# Swapping side chains on a nanobody against diphthamide biosynthesis protein 3

The surface this nanobody covered on eukaryotic diphthamide biosynthesis protein 3 had two parts: a stretch of strand, short helix and loop near the N-terminus, and the C-terminal helix with its tail. Both were rich in acidic residues.

Target: MSFYDEIEIEDMIFDADQGILTYPCPCGDKFQIALDDLKDGEEVAVCPSCSLMIKVIFDPEDLEQFEES

Starting nanobody: QVQLVESGGGLVQAGDSLRLSCAASGRISSSHAMGWFRQALGKEREFVAVILGSRASTYYTDSVKGRFTISRDNAKNTVYLQMNSLKPEDTAVYYCARADEIILRRLGEASLYSYWGQGTQVTVSS

The two are predicted to dock like this:
Amino acid sequence: MSFYDEIEIEDMIFDADQGILTYPCPCGDKFQIALDDLKDGEEVAVCPSCSLMIKVIFDPEDLEQFEES
Amino acid sequence: QVQLVESGGGLVQAGDSLRLSCAASGRISSSHAMGWFRQALGKEREFVAVILGSRASTYYTDSVKGRFTISRDNAKNTVYLQMNSLKPEDTAVYYCARADEIILRRLGEASLYSYWGQGTQVTVSS
Repeated sequence: MSFYDEIEIEDMIFDADQGILTYPCPCGDKFQIALDDLKDGEEVAVCPSCSLMIKVIFDPEDLEQFEES
Repeated sequence: QVQLVESGGGLVQAGDSLRLSCAASGRISSSHAMGWFRQALGKEREFVAVILGSRASTYYTDSVKGRFTISRDNAKNTVYLQMNSLKPEDTAVYYCARADEIILRRLGEASLYSYWGQGTQVTVSS
């Protein structure tokens, strides 16, 4: 599996309304991964337009920063 | 467009406390970062504090940690900055700001914030 880049979760955009993390793709679209998928152990965000992939770098405890009370 | 209006500034003595308020004209959602910045005469605007989601995720610049507390009241669409143990170095115009994108590493950068209040003057005499 070949990643376009490895991105630290702190550099990603959190969309709380959709529950997703995004990052700009060179094709003009965005890499996307759901917060719930990250919680389930997924670490690959895929651009839906061009199918490039990035690896999301995080510790599991980092996910608590995105939880609502 | 969202409007942000600060209030609560004034002239105080070193060691005093003040509470700033920032009233927002629109709903503040969990997708927003609400922050306070300040600008002293002749200096660039600098980050003071930010509040994120409901888990009380807050971040402060080092010089105000332990003295300032940011909080929000969602029912009133209002963000507060409680400033204790004020020092002359805290003298500045304080601005409330909103970012529509939460990027954790960039919360201290003014360029992340799209909406700004007009500011409230805080003057701390020695």

All structures and binding effects here were computed, and none was measured at the bench. Numbering runs sequentially along each chain, without an antibody scheme. Every swap was in the nanobody, and each trial was built on the current lead, initially the starting design.

## Trial 1: I103->V, L104->S

In CDR3, I103 lay against target D11 and I13, while L104 touched E10, Q65 and F66 and formed a backbone hydrogen bond with E10. The model said these swaps greatly weakened the interface. No reliable pose emerged. Serine probably could not replace leucine's nonpolar bridge between the two target segments, though neither swap was isolated.

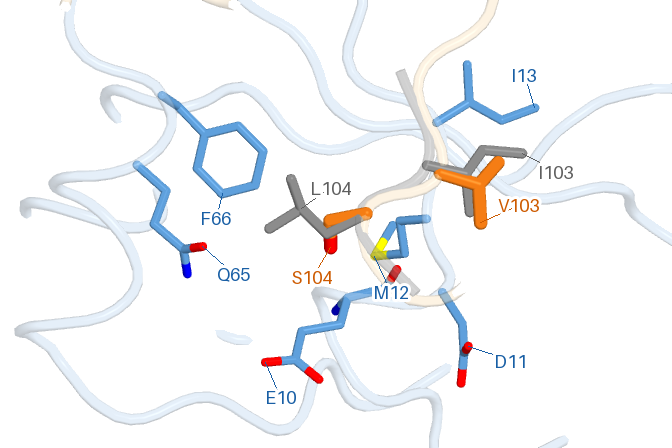
L104->S and I103->V overlaid on the earlier pose near target E10, D11, I13 and F66, with old side chains gray, new ones orange and target residues blue. In every panel, a dashed line is a polar contact in that particular model; the discussion ignores those that don't recur across predictions.

## Trial 2: S30->I, E101->I, I102->L

S30 in CDR1 hydrogen-bonded to target E68. In CDR3, E101 touched target I13, and I102 both contacted F14 and paired backbones with it. The variant was predicted to bind far less avidly than the current lead and could not be placed with confidence. Losing the serine hydroxyl or isoleucine's strand-friendly branching might explain it.

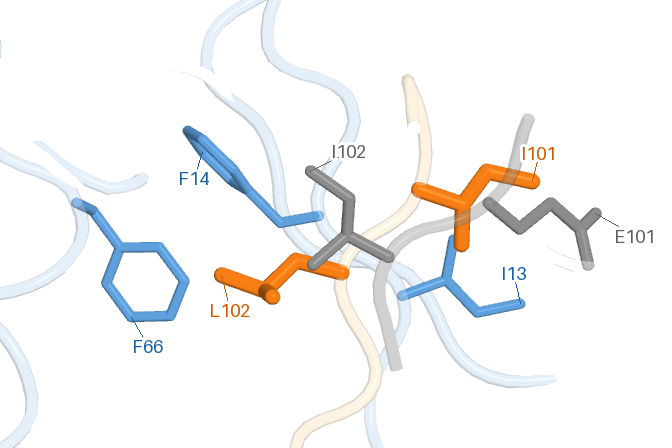
I102->L and E101->I beside target I13, F14 and F66.

## Trial 3: I103->R, R105->H

I103 rested on target D11 and I13, and R105 in CDR3 formed salt bridges with E8, E10 and D11. By the model's reckoning, this was a much weaker binder, with no dependable pose. Histidine is short and mostly neutral, and arginine at 103 evidently did not compensate.

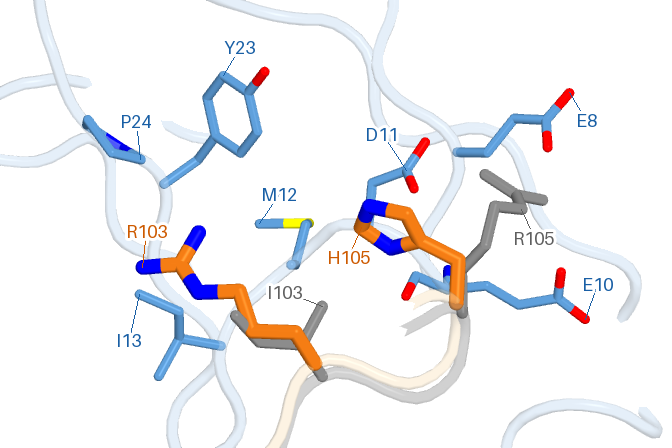
R105->H and I103->R overlaid on the earlier pose near target E8, E10, D11 and I13.

## Trial 4: S30->T, S54->N, R105->Y

S30 bonded to target E68, S54 in CDR2 to the S69 backbone, and R105 to the acidic cluster. The variant performed worse than the current lead in the prediction.

The pose shifted: T30 bonded to target D17, N54 only grazed A16 and D17, and Y105 settled against I9, E10, D62, L63 and F66, bonding to the D59 backbone. The salt bridges at 105 and L104's backbone bond to target E10 disappeared, probably outweighing the new packing.

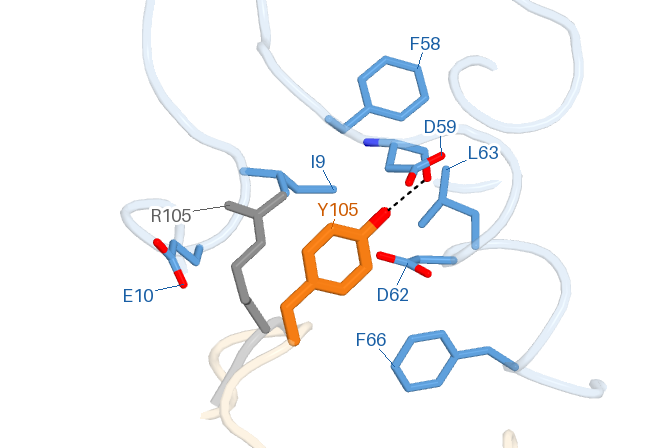
R105->Y near target I9, E10, D59, L63 and F66, with the old binder overlaid on the new pose.

## Trial 5: R55->S, E101->G

R55 in CDR2 leaned on target E67, and E101 on I13. Together, the swaps strongly disfavored predicted binding, leaving no trustworthy pose. Both removed side-chain contact, and glycine may also have loosened CDR3.

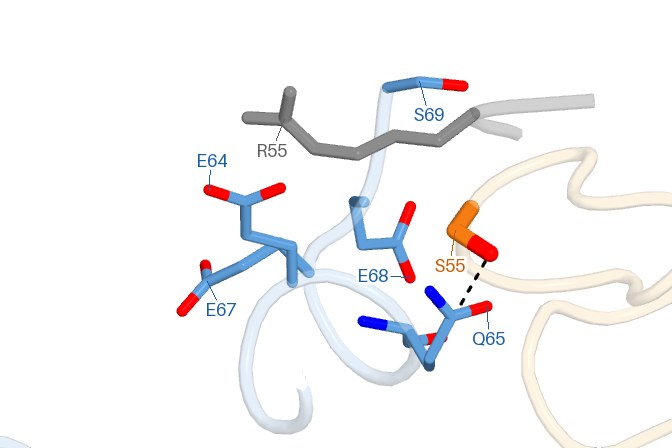
R55->S near target E64, Q65 and E67.

## Trial 6: S54->R

S54 touched target S69 and hydrogen-bonded to its backbone. The model said arginine strengthened the interface, and this became the current lead.

In a shifted pose, R54 lay along target E67, E68 and S69, making a salt bridge and a backbone hydrogen bond with E67. Binder S30 traded E68 for the S69 backbone, while S29 picked up E68. A long, positive side chain plausibly suited the acidic tail.

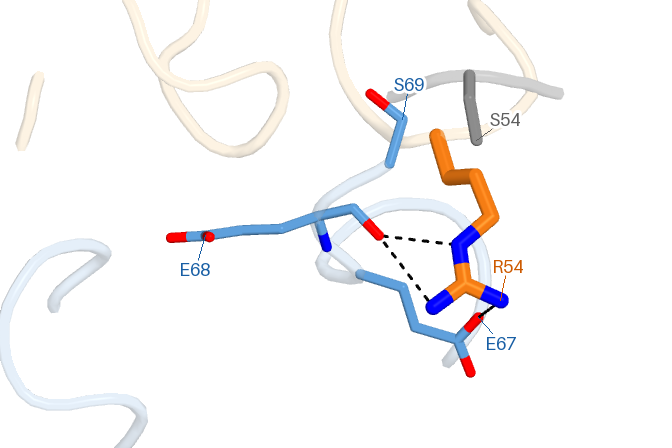
S54->R beside target E67, E68 and S69, with the old binder overlaid on the new pose.

## Trial 7: R55->K, I103->V

R55 now formed a salt bridge with target E64, and I103 still touched D11 and I13. The variant was expected to bind more avidly than the current lead, so both swaps were kept.

K55 touched E64 without the bridge, V103 retained isoleucine's partners, and binder S29 lost its bond to E68. These contacts did not explain the gain. Valine's acceptability here did point toward L104->S as the problem in trial 1.

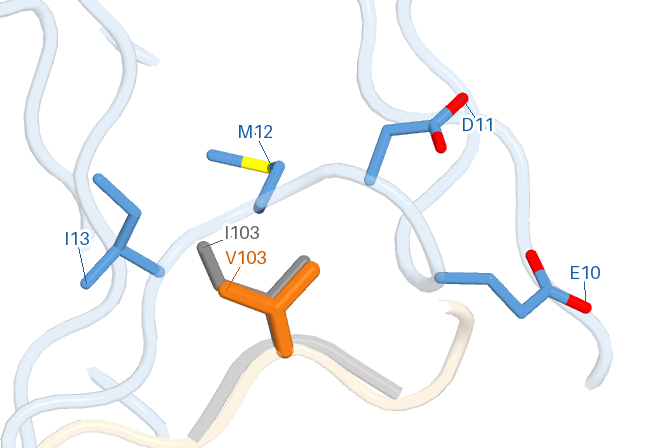
I103->V beside target D11 and I13.

## Trial 8: S31->A

S31 in CDR1 sat against target A16. By the model's reckoning, the alanine variant was about as good a binder as the current lead, which stayed. A31 brushed target F14, A16, F66, E67 and E68, and nearby contacts rearranged. The hydroxyl seemed dispensable.

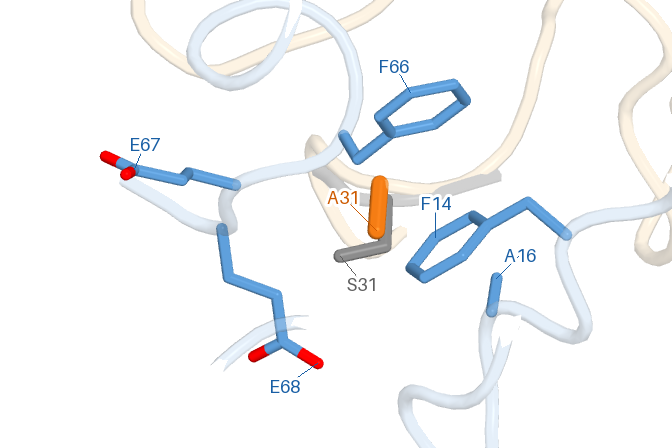
S31->A among target F14, A16, F66, E67 and E68.

## Trial 9: S29->L, I102->A

S29 in CDR1 only skimmed target E68, whereas I102 lay against F14. The variant performed far worse in the prediction and found no convincing pose. Alanine would cover little of the F14 ring, although leucine beside the acidic tail may have contributed.

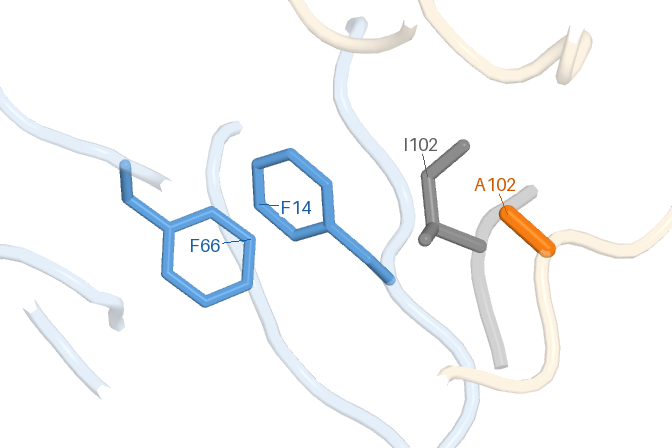
I102->A near target F14 and F66.

## Trial 10: S31->A, E101->L, G108->R

S31 touched target A16, E101 touched I13 while sitting near the like-charged D15, and G108 in CDR3 had no lasting contact. The combination favored predicted binding and became the current lead.

L101 rested on target I13 and D15, A31 made light contacts, R108 found no steady partner, and S29 regained its bond to E68. Since S31->A alone was neutral, relieving repulsion at 101 was an attractive explanation, but R108's added charge could also have helped.

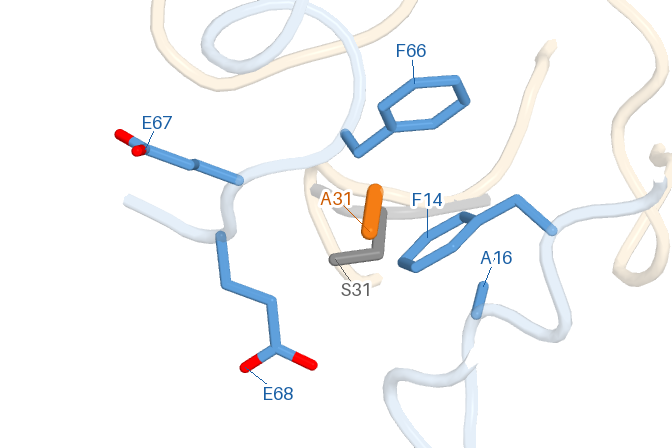
S31->A surrounded by target F14, A16, F66, E67 and E68.

## Trial 11: H32->N

H32 in CDR1 hydrogen-bonded to target D17. The model said asparagine weakened the interface sharply. N32 made only glancing contacts, and binder S30 lost a bond to target S69. Asparagine can donate hydrogen bonds too, but apparently lacked the reach or geometry for D17.

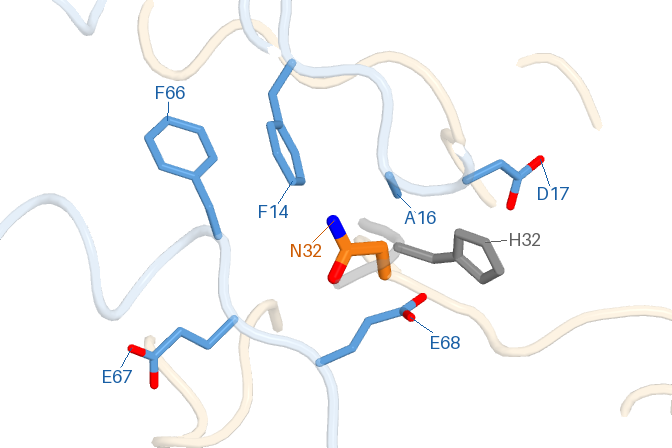
H32->N near target F14, A16, D17 and F66.

## Trial 12: A31->F

A31 lightly touched target F14, A16, F66, E67 and E68. The phenylalanine variant was predicted to bind far less avidly than the current lead. F31 pressed against those same residues, but the binder's S30 and H32 lost their bonds to target S69 and D17. The ring probably wedged CDR1 away from its polar partners.

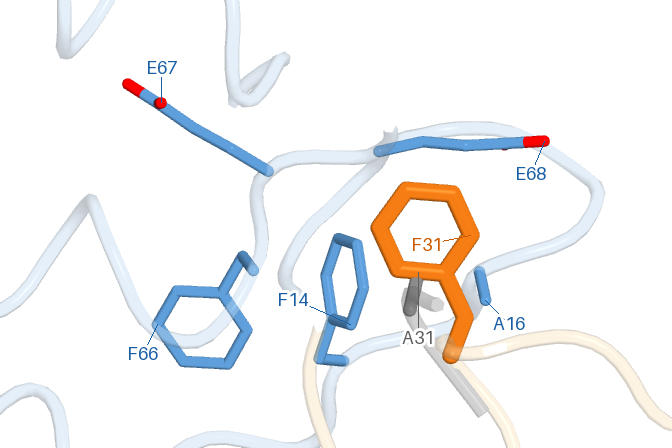
A31->F among target F14, A16, F66, E67 and E68.

## Trial 13: R54->M, Y59->F, V103->I

R54 bridged to target E67, Y59 in CDR2 hydrogen-bonded to Q65, and V103 touched D11 and I13. By the model's reckoning, this was a weaker binder than the current lead.

M54 kept the packing and backbone bond but not the salt bridge, F59 scarcely reached Q65, and I103 matched valine's contacts. Binder S30 also lost a bond to target S69. The missing polar interactions were the likely cost, though no swap was isolated.

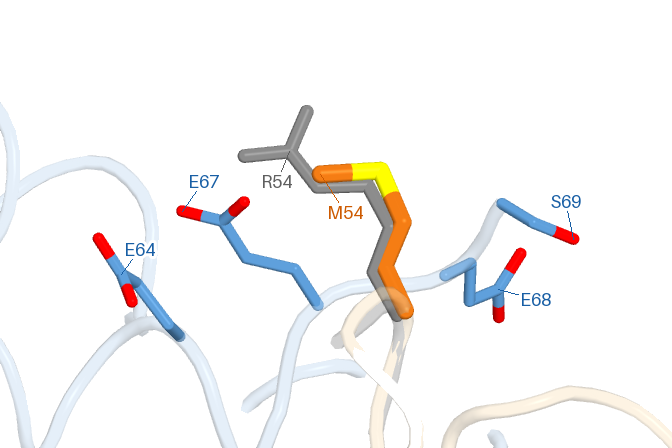
R54->M beside target E67, E68 and S69.

## Trial 14: A31->Y, D100->G, I102->K

A31 sat lightly between the target segments, D100 in CDR3 paired backbones with target A16, and I102 with F14. The variant performed far worse in the model, which gave no credible pose. Bulk at 31, a floppier backbone and a charge against F14 were all plausible causes.

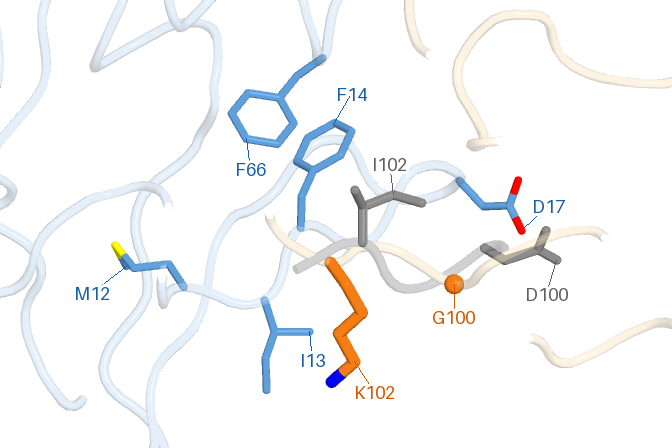
I102->K and D100->G overlaid on the earlier pose near target I13, F14, D17 and F66.

## Trial 15: D100->N

Besides bonding to the target A16 backbone, D100 sat close to the like-charged D17. The swap had a roughly neutral influence on predicted binding and was not kept. N100 preserved the backbone bond and added a hydrogen bond to D17, so the contacts left the lack of gain unexplained.

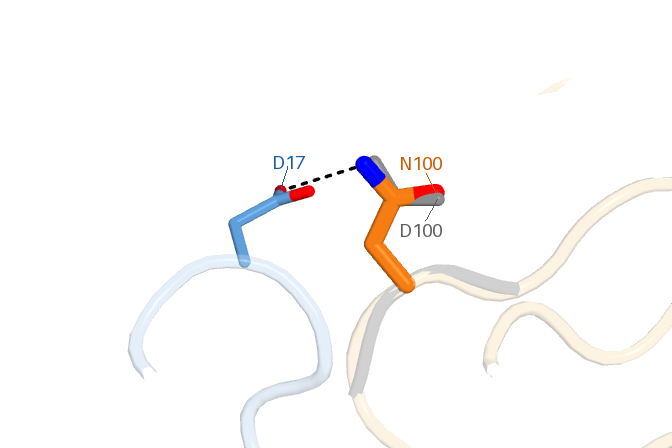
D100->N beside target D17.

## Trial 16: I28->T, H32->N

I28 in CDR1 had no steady contact, and H32 bonded to target D17. The model said the pair weakened the interface.

T28 stayed clear of the target and N32 only brushed A16. Binder R27 gained a salt bridge to D17, but S29 lost its bond to E68 and R54 its packing against E67. As in trial 11, losing histidine was the likely cost.

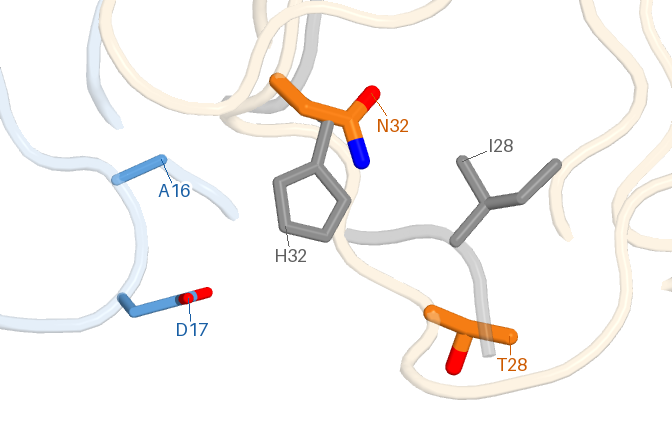
H32->N and I28->T near target A16 and D17.

## Trial 17: I28->T, S29->N

I28 had no regular partner, and S29 hydrogen-bonded to target E68. The variant was expected to bind more avidly than the current lead and replaced it.

N29 bonded to target D17 while touching E68, and the binder's framework N74 gained a bond to S69. Asparagine may have helped by spanning both segments, though T28, still out of contact, could have shaped the loop.

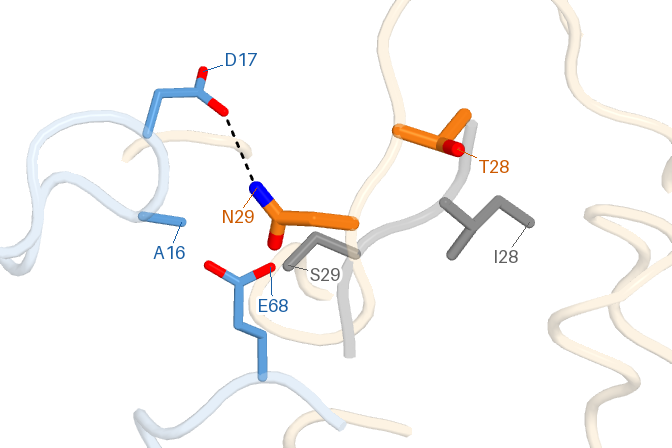
S29->N and I28->T near target A16, D17 and E68.

## What the target wanted

The best design overall came from trial 17 and carried I28->T, S29->N, S31->A, S54->R, R55->K, E101->L, I103->V and G108->R. It was predicted to bind far better than the start, with a confidently modelled interface.

Final nanobody: QVQLVESGGGLVQAGDSLRLSCAASGRTNSAHAMGWFRQALGKEREFVAVILGRKASTYYTDSVKGRFTISRDNAKNTVYLQMNSLKPEDTAVYYCARADLIVLRRLREASLYSYWGQGTQVTVSS

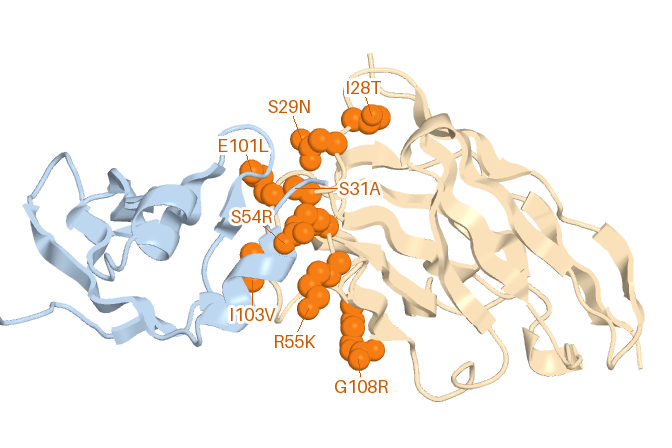
The final complex, with the target pale blue, the binder pale orange and side chains that differ from the start as orange spheres.

The predictions favored a CDR3 that paired backbones with target E10, F14 and A16 and carried nonpolar side chains: leucine at binder position 101, isoleucine at 102, valine or isoleucine at 103, and leucine at 104. Around that core, they favored positive charge, with binder R105 facing target E8 and D11, R54 facing E67, and K55 facing E64. Hydrogen bonds completed the interface, from binder N29 and H32 to target D17, S30 to S69, and Y59 to Q65.

The clearest things to avoid were an aromatic ring at binder position 31, where serine or alanine fitted, and asparagine at 32. Every variant that replaced I102, L104 or R105 also fared worse in the model, though always alongside other swaps. Extra packing did not pay when it came at the expense of hydrogen bonds or salt bridges.